Mutating an antibody against a DUF503 domain-containing protein

The surface this antibody covers takes in a helix, neighbouring strands and nearby loops, mixing many acidic side chains with nonpolar patches. It belongs to a DUF503 domain-containing protein from a Planctomycetota bacterium. All structures and binding effects here are model predictions, and none is an experimental finding.

Target: MLIAALQLELAIPWAMSLKDKRRAVKGLKERIRHRFKASTAEVGDLDLWRSAIIGVVLVGTDARVLEGCCRKIVDYVEEFPNARLEDFALEII

Starting antibody Fv: VH: EVQLQQSGAELVKPGASVKISCKASGYTFTRSKMNWVKQSRGKSLEWIGYIFSDLGYTNYNQRFKGKATLTVDKSSSTAYIQLNSLTSEDSAVYYCARYEYKDGEVKEYWGQGTSVTVSS VL: DIVMTQTTSSLSASLGDRVTISCRASQDIYGNVNWYQQKPDGTVKLLLYYAPSLQSGVPSRFSGSGSGTDYSLTISNLEPEDIATYYCQQIYIKVRTFGGGTKLEIK

Backbone model:
């Protein structure tokens, strides 16, 4: 059993309040969860208006397949209009 | 303190390839976005693309697809750009730039530039 | 692609002057603008990010403003080391684009 742990580091430059940030993050988490069947949570920068860290987890049996799925998630996030992907990290456990 | 050191100037013949290195020091390389920028003599800066260190994930300006290939070697904290099928229009200074975003603060560091001259 | 236009390609000013460099985007970019200084020796430095945010270590005489499609860089109390070319860059979409640059010269 292999686990992909994907960490997404996001900027929300248009956010003018913590509520604005949380709305963008909720929308992105829900879309990732639904589209990719992944477990998602905000895991860092929880008190910052314009910054968020989202964790995404997938389970599988093949590291190359998991990497391919994570690449598609990153592709999706890179096109997401309400947040900017500033960095990401992937670990296959 | 973060420093980006690029490899030296290149004089190359048309049709050849060149590989420029950009070595990072003064920080951990494992979680970085590296940008590459071209500047022809007397012209504006032109964004080539960026690479994330994980997955070798890249985004290219469409104008440079097939011309440029971005790679990273985490073990040596070094990013690379390879330019293929060189013509005189590829003669330029090439910069690497490291972008950091933490706690709402941006820091960006630039390499010194690498001059590539394609002699005909 | 988003086109960034700096209509002024060259600007002359005197020491102590206040200068403003303009940049226009071909669509709304919601404050996603960086400003760069390139010295004559080729050295490039980020001055401002996300429109008005000043990078650490940049003198406070540099300021940025704007919204929507129209953005500007202002340099107050011009100093000799401010001789450079200034570029705007949009960072709103993943395909980043620079303006054509504005070369600042001291009279």
């Amino acid at each position: 059993m292999l686990i992909a742990a994907l960490q997404l580091e996001l900027a929300i430059p248009w956010a003018m309040s913590l509520k604005d940030k949380r709305r963008a993050v909720k929308g992105l988490k829900e879309r990732i969860r639904h589209r990719f069947k992944a477990s998602t949570a905000e895991v860092g920068d929880l008190d910052l208006w314009r910054s968020a860290i989202i964790g995404v987890v997938l389970v599988g049996t093949d590291a190359r397949v998991l990497e391919g799925c994570c690449r598609k998630i990153v592709d999706y996030v890179e096109e997401f209009p309400n947040a900017r992907l500033e960095d990401f990290a992937l670990e296959i456990i | 303190e973060v420093q980006l050191q690029q490899s030296g100037a290149e004089l190359v013949k048309p049709g050849a390839s060149v590989k420029i290195s950009c070595k990072a020091s003064g920080y951990t390389f494992t979680r970085s976005k590296m940008n590459w920028v071209k500047q022809s003599r007397g012209k504006s800066l032109e964004w080539i693309g960026y690479i994330f260190s994980d997955l070798g994930y890249t985004n290219y300006n469409q104008r440079f697809k097939g011309k440029a290939t971005l790679t990273v070697d985490k073990s040596s904290s070094t990013a690379y750009i390879q330019l293929n099928s060189l013509t005189s229009e590829d003669s330029a200074v090439y910069y690497c730039a490291r972008y950091e975003y933490k706690d709402g603060e941006v820091k960006e560091y630039w390499g010194q530039g690498t001059s590539v001259t394609v002699s005909s | 692609d988003i086109v960034m236009t700096q209509t002024t390609s060259s600007l002359s000013a005197s020491l102590g002057d206040r200068v403003t460099i303009s940049c226009r985007a071909s669509q709304d970019i919601y404050g996603n603008v960086n400003w760069y200084q390139q010295k004559p020796d080729g050295t490039v430095k980020l001055l401002l990010y996300y429109a008005p945010s000043l990078q650490s270590g940049v003198p406070s005489r540099f300021s940025g403003s704007g919204s929507g499609t129209d953005y500007s860089l202002t340099i107050s109390n011009l100093e000799p080391e401010d001789i450079a070319t200034y570029y705007c860059q949009q960072i709103y979409i993943k395909v980043r684009t620079f303006g054509g640059g504005t070369k600042l010269e001291i009279k």

H: and L: mark the antibody's heavy and light chains, each numbered sequentially; unprefixed residues are the target's. Each mutant is built on the current lead, initially this Fv, and compared with it.

Q: Do H:Y99L and H:Y101F, in CDR-H3, leave the target bound more firmly?

A: Yes, more firmly, by prediction, and this becomes the current lead. H:Leu99 gives up tyrosine's hydrogen bond to Glu86 and only grazes it. H:Phe101 loses a bond to the Arg50 backbone but still lies against Ala11, Ser51 and Glu86. Both hydroxyls seem dispensable, though the contacts don't explain the gain.

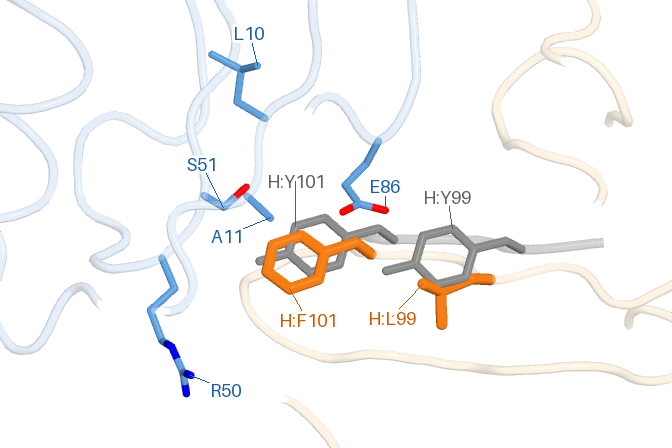
H:Y99L and H:Y101F near Ala11, Ser51 and Glu86, with old side chains gray, new ones orange and target residues blue. These views use one predicted model apiece and draw its polar contacts as dashes; a bond that most other predictions lack is treated as absent in the text.

Q: Do H:R31Y and L:N32L, in CDR-H1 and CDR-L1, favour binding or disfavour it?

A: They are predicted to disfavour it. H:Arg31 formed salt bridges with Glu9 and Asp87, whereas tyrosine just rests on Ala89. L:Leu32 makes fuller contact with Pro13, which probably cannot repay the lost charge pairing.

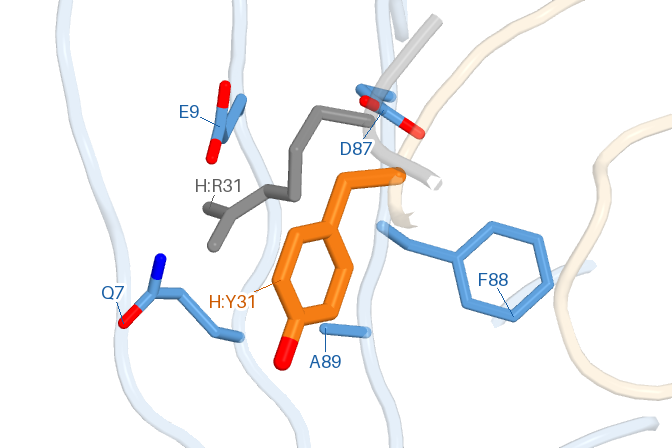
H:R31Y near Glu9, Asp87 and Ala89.

Q: Should H:N59H with H:G104W be considered a gain-of-binding variant?

A: No, the predicted loss is large. H:Asn59 in CDR-H2 hydrogen-bonded to Glu78, and H:Gly104 in CDR-H3 brushed Leu48. Tryptophan may not fit where glycine did, but the mutant cannot be confidently placed on the target, so its contacts offer no explanation.

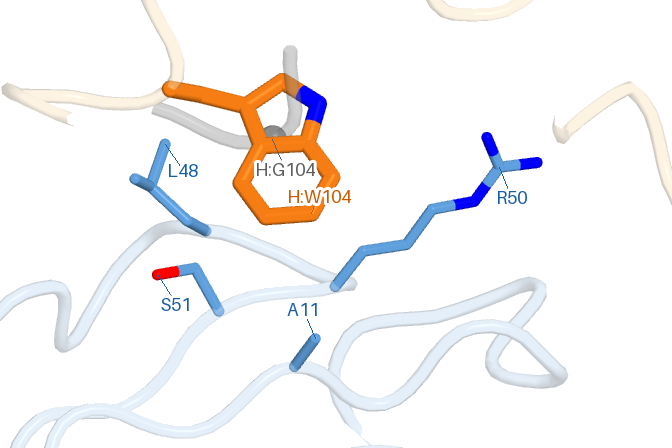
H:G104W near Ala11, Leu48, Arg50 and Ser51.

Q: What's the predicted effect on binding of H:L55W with L:N32L?

A: Negative. In CDR-H2, H:Trp55 keeps leucine's contacts with Arg71, Phe88 and Leu90 and adds Cys70 and Val74. However, backbone hydrogen bonds to Arg71 and, from H:Asp54, to Leu90 disappear, suggesting that the bulk shifts the loop. L:Leu32 again meets Pro13 and could share the blame.

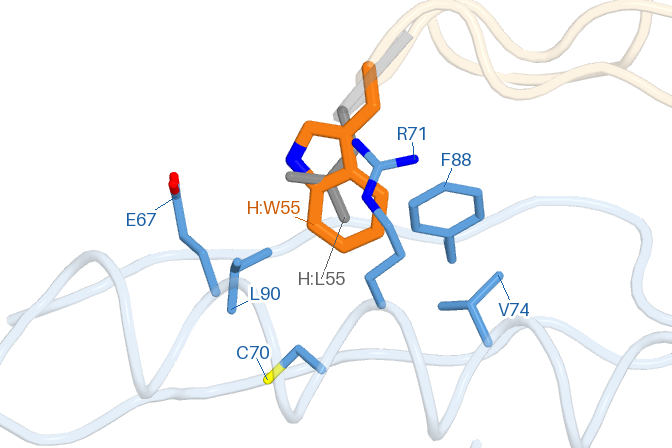
H:L55W near Cys70, Arg71, Val74, Phe88 and Leu90.

Q: Is the target held more firmly with H:S32G and L:Y92K?

A: Yes, the model predicts so, and both are carried forward. H:Gly32 preserves serine's backbone hydrogen bond to Asp87. In CDR-L3, L:Lys92 lightly touches Pro81 and Arg84, where tyrosine had no steady contact, and L:Asn32 gains a bond to Arg84. Added positive charge may suit this acidic surface.

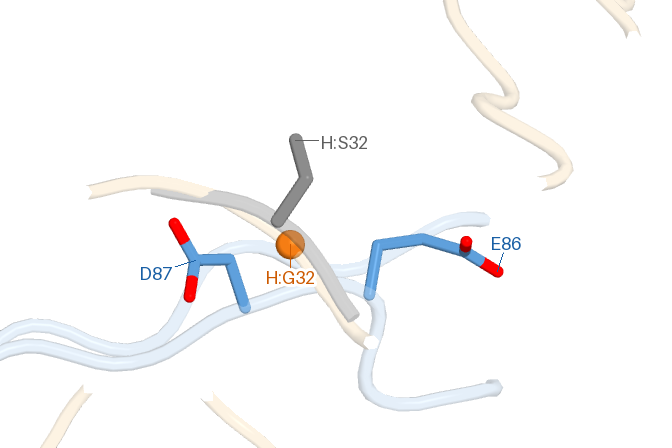
H:S32G near Glu86 and Asp87.

Q: Do H:D54R and H:D103H, in CDR-H2 and CDR-H3, favour binding?

A: They disfavour it in the model. H:Arg54 bonds to the backbone of Phe88 instead of Leu90, while H:His103 trades contact with Leu48 for a hydrogen bond to Asp45. Neighbouring H:Leu55 loses Glu67 and Arg71, a plausible cost. Simply adding positive charge is not enough.

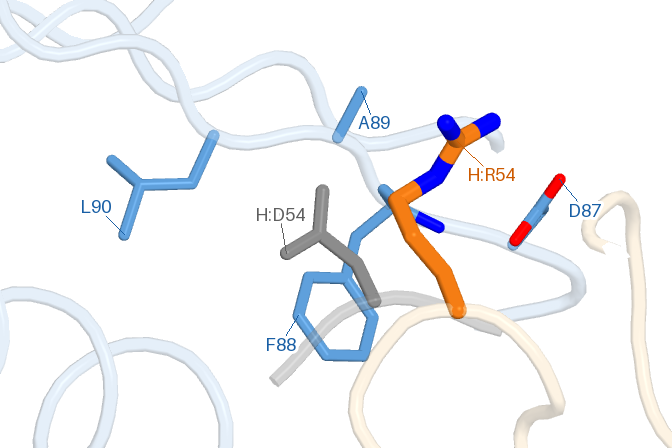
H:D54R near Phe88, Ala89 and Leu90.

Q: Does L:G31L with L:N32F, in CDR-L1, count as a gain-of-binding variant?

A: Yes, it gains predicted binding and becomes the current lead. L:Leu31 reaches Pro13, where glycine had no lasting contact. L:Phe32 exchanges a hydrogen bond to Arg84 for packing against Pro13, Trp14, Ala83 and Arg84. Covering this largely nonpolar patch probably outweighs the lost bond.

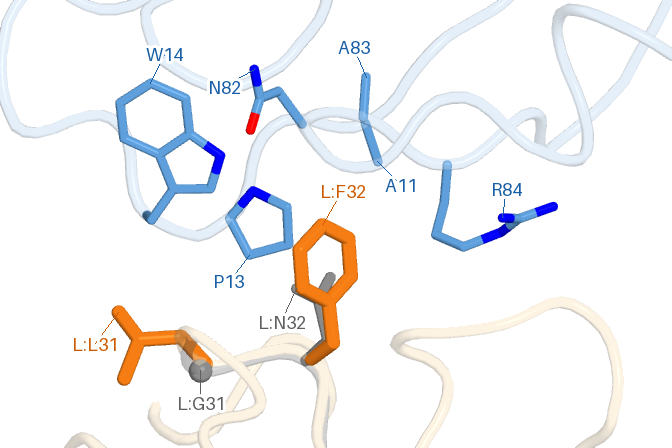
L:G31L and L:N32F near Pro13, Trp14 and Arg84, with the old binder laid onto the new pose.

Q: What's the effect of H:F52W and H:Y57F, both in CDR-H2?

A: Strongly negative for predicted binding. H:Trp52 keeps phenylalanine's contacts from Leu85 to Phe88 and bonds to Glu78, but H:Lys33 loses its hold on Leu85 and Glu86, perhaps through crowding. H:Phe57, lacking the hydroxyl, forfeits the Asp75 hydrogen bond along with packing against Glu78 and Phe88.

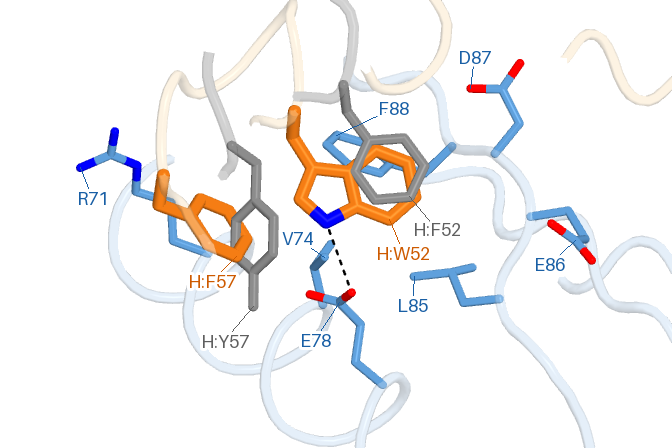
H:F52W and H:Y57F near Arg71, Val74, Glu78 and Phe88.

Q: Would H:N59R with L:I93Q grip the target more firmly than the current lead?

A: No, less firmly, the model says. H:Arg59 turns a hydrogen bond to Glu78 into salt bridges with Glu78 and Glu79, and L:Gln93 in CDR-L3 skims Arg84 as isoleucine did. Yet H:Leu99, H:Phe101 and L:Leu31 each lose packing, so the bridges may come at the expense of overall fit.

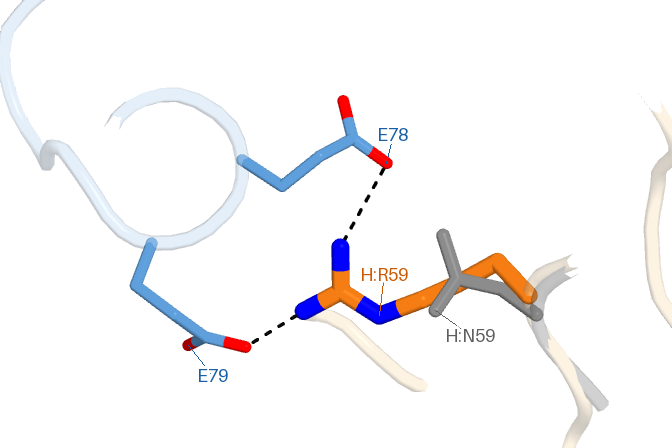
H:N59R near Glu78 and Glu79.

Q: Do H:F52I and L:F32W favour binding or disfavour it?

A: They disfavour it heavily, by prediction. H:Ile52 retains only Phe88 of the four strand residues that phenylalanine covered. L:Trp32, though larger, loses Trp14, and L:Leu31 leaves Pro13. Ring shape may matter at both sites, but their shares cannot be separated.

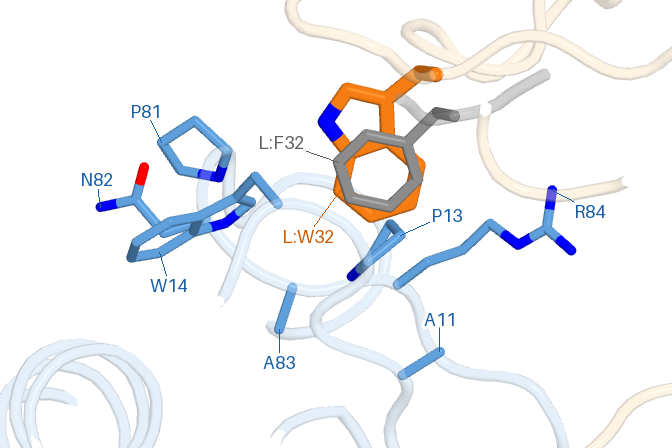
L:F32W near Pro13, Trp14, Ala83 and Arg84.

Q: Should we consider H:Y57N with L:Y50E a gain-of-binding variant?

A: No, it loses predicted binding. H:Asn57 bonds to Asp75 and the Arg71 backbone but no longer reaches Glu78 or Phe88. In CDR-L2, L:Glu50 gains a salt bridge to Arg84 but puts negative charge beside Glu86, tyrosine's former hydrogen-bond partner. Lost packing and repulsion could both contribute.

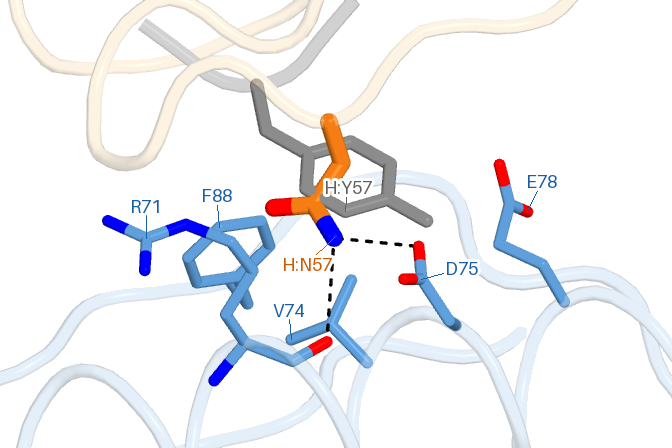
H:Y57N near Arg71, Asp75, Glu78 and Phe88.

Q: How do H:Y57D and L:Y30W affect predicted binding?

A: Negatively. H:Asp57 pairs with Arg71 but sits near the like charge of Asp75 and gives up tyrosine's broad packing. In CDR-L1, L:Trp30 keeps Trp14 and adds Asn82, so the heavy-chain mutation looks the likelier cause.

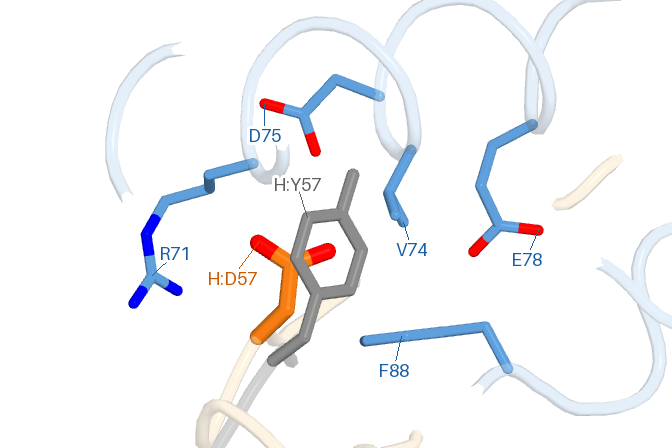
H:Y57D near Arg71, Val74 and Asp75.

Q: Do H:D54V and L:I91T leave the target more firmly bound?

A: Yes, more firmly in the model, and this is now the current lead. H:Val54 keeps only Phe88, losing Ala89 and Leu90, including the backbone hydrogen bond. L:Thr91 in CDR-L3 still grazes Arg84 but no longer Glu86. The contacts don't explain the gain; perhaps valine is easier to bury than a charged aspartate.

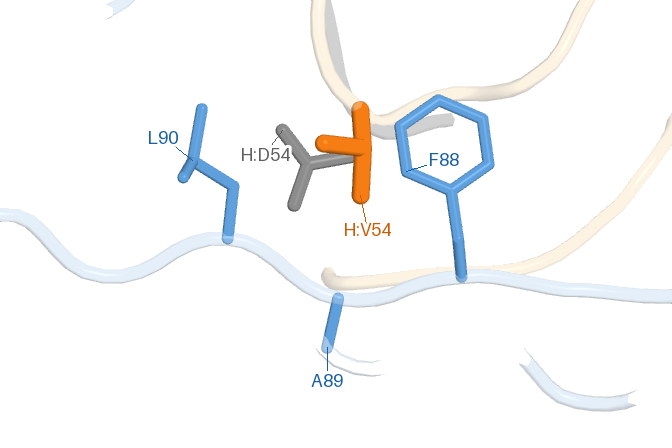
H:D54V near Phe88, Ala89 and Leu90.

Q: Is binding favoured by H:F101L with L:T91R?

A: It is predicted to be disfavoured. L:Arg91 makes a salt bridge to Glu86 that threonine could not. H:Leu101, however, keeps only Glu9 and Glu86, uncovering Leu10 and Ala11. The flat ring probably covers this strand better.

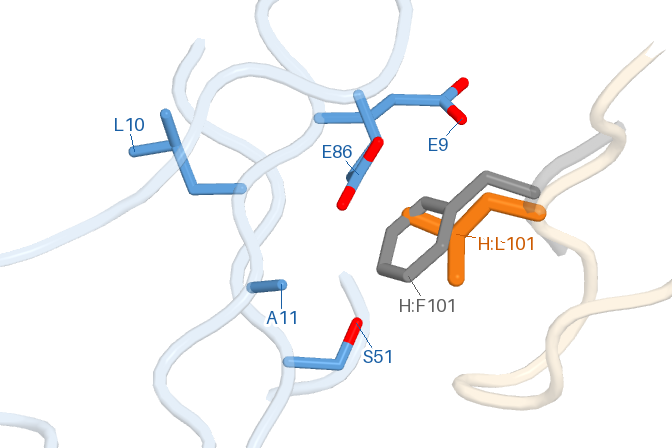
H:F101L near Glu9, Leu10, Ala11 and Glu86.

Q: Is L:L31G with L:Q55E a gain-of-binding variant?

A: No, predicted binding falls. Back to glycine, L:Gly31 hardly reaches Pro13, and new backbone bonds from L:Thr91 and L:Lys92 to Arg84 apparently don't compensate. L:Glu55 in CDR-L2, like glutamine, makes no steady contact. This suggests that the leucine matters, although the added negative charge could also hurt.

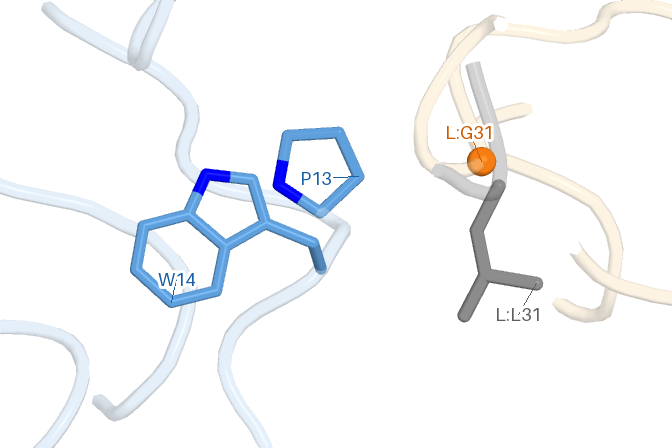
L:L31G near Pro13 and Trp14.

Q: What's the effect of H:G32Q with L:L31R on binding?

A: Sharply negative, by prediction. H:Gln32 loses the backbone bond to Asp87 that serine and glycine both made, suggesting that there is little room here. L:Arg31 leaves Pro13 for Trp14, while H:Lys33 and H:Leu55 lose packing on Glu86 and Phe88 respectively.

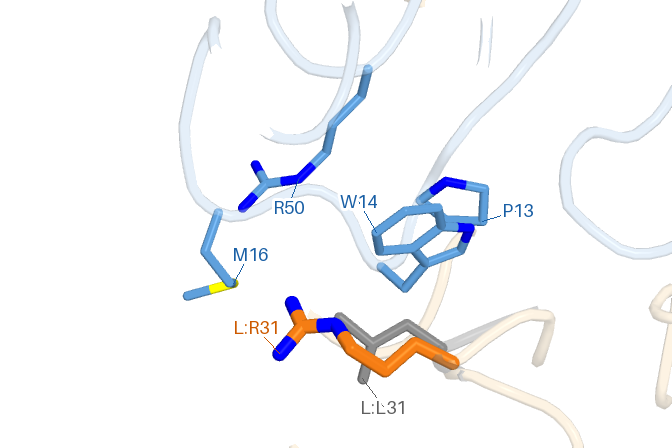
L:L31R near Pro13 and Trp14.

Q: Is the target bound more firmly with H:Y50W and H:F101Q?

A: No, far less firmly in the model. In CDR-H2, H:Trp50 loses tyrosine's hydrogen bond to Glu78 and scarcely touches it. H:Gln101 bonds to Ser51 but abandons Glu9, Leu10 and Ala11, and L:Tyr50 loses its Glu86 bond. One new polar contact seems a poor exchange for all this.

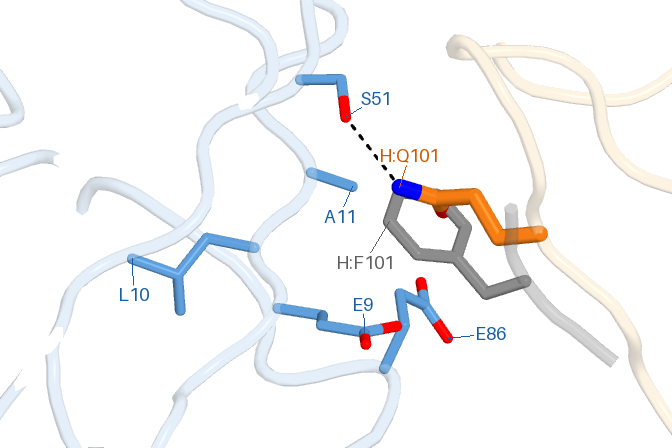
H:F101Q near Glu9, Leu10, Ala11 and Ser51.

Q: Do L:Y30H and L:T91S favour binding or disfavour it?

A: Neither, it seems: predicted binding is about the same, and the current lead stays. L:His30 rests against Trp14 as tyrosine did, and L:Ser91 brushes Arg84 as threonine did. Both positions appear to tolerate conservative swaps.

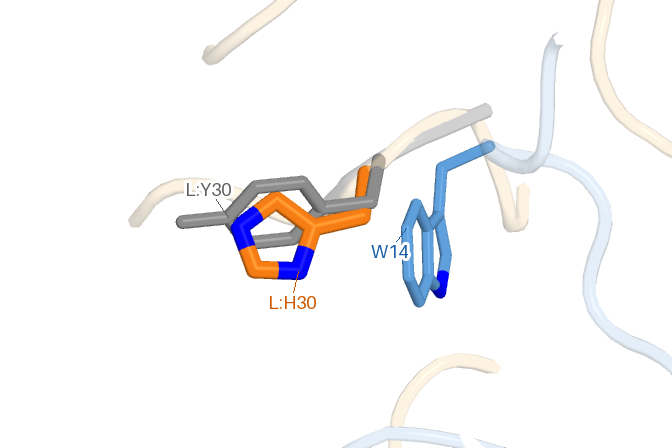
L:Y30H beside Trp14.

The best design overall carries H:S32G, H:D54V, H:Y99L, H:Y101F, L:G31L, L:N32F, L:I91T and L:Y92K. It has a confidently modelled interface and is predicted to bind far better than the starting antibody.

Final design: VH: EVQLQQSGAELVKPGASVKISCKASGYTFTRGKMNWVKQSRGKSLEWIGYIFSVLGYTNYNQRFKGKATLTVDKSSSTAYIQLNSLTSEDSAVYYCARLEFKDGEVKEYWGQGTSVTVSS VL: DIVMTQTTSSLSASLGDRVTISCRASQDIYLFVNWYQQKPDGTVKLLLYYAPSLQSGVPSRFSGSGSGTDYSLTISNLEPEDIATYYCQQTKIKVRTFGGGTKLEIK

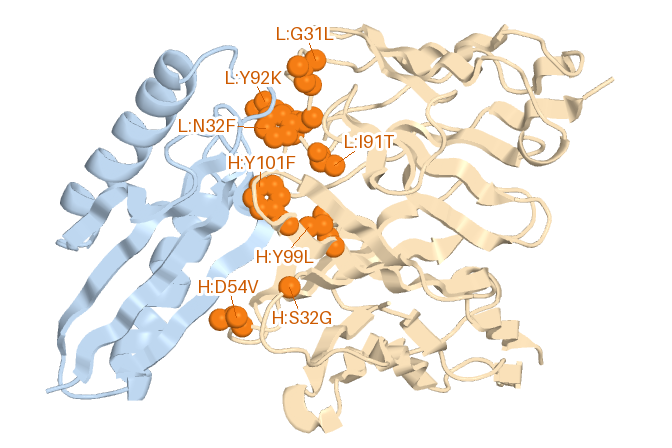
The final complex, with the target pale blue, the binder pale orange and side chains that differ from the start as orange spheres.

So what does this target want? Mutations came in pairs, so individual preferences are inferences. Along the strands, the predictions favour phenylalanine at H:52 and H:101, a small residue at H:32 bonding to the target's Asp87 through its backbone, and moderately sized nonpolar side chains at H:54 and H:55 against Phe88. H:Arg31, H:Lys33 and L:Tyr50 supply partners for the acidic Glu9, Asp87 and Glu86.

On the helix, they favour H:Tyr57, which offers both a ring for packing and a hydroxyl for Asp75, with H:Tyr50 and H:Asn59 bonding to Glu78 and L:Lys94 pairing with Glu79. Around Pro13, they favour nonpolar cover from L:Leu31 and L:Phe32, with a ring at L:30 against Trp14.

They argue against oversized side chains at well-fitted positions, new acids beside Asp75 or Glu86, and extra salt bridges or hydrogen bonds bought at the cost of broad packing.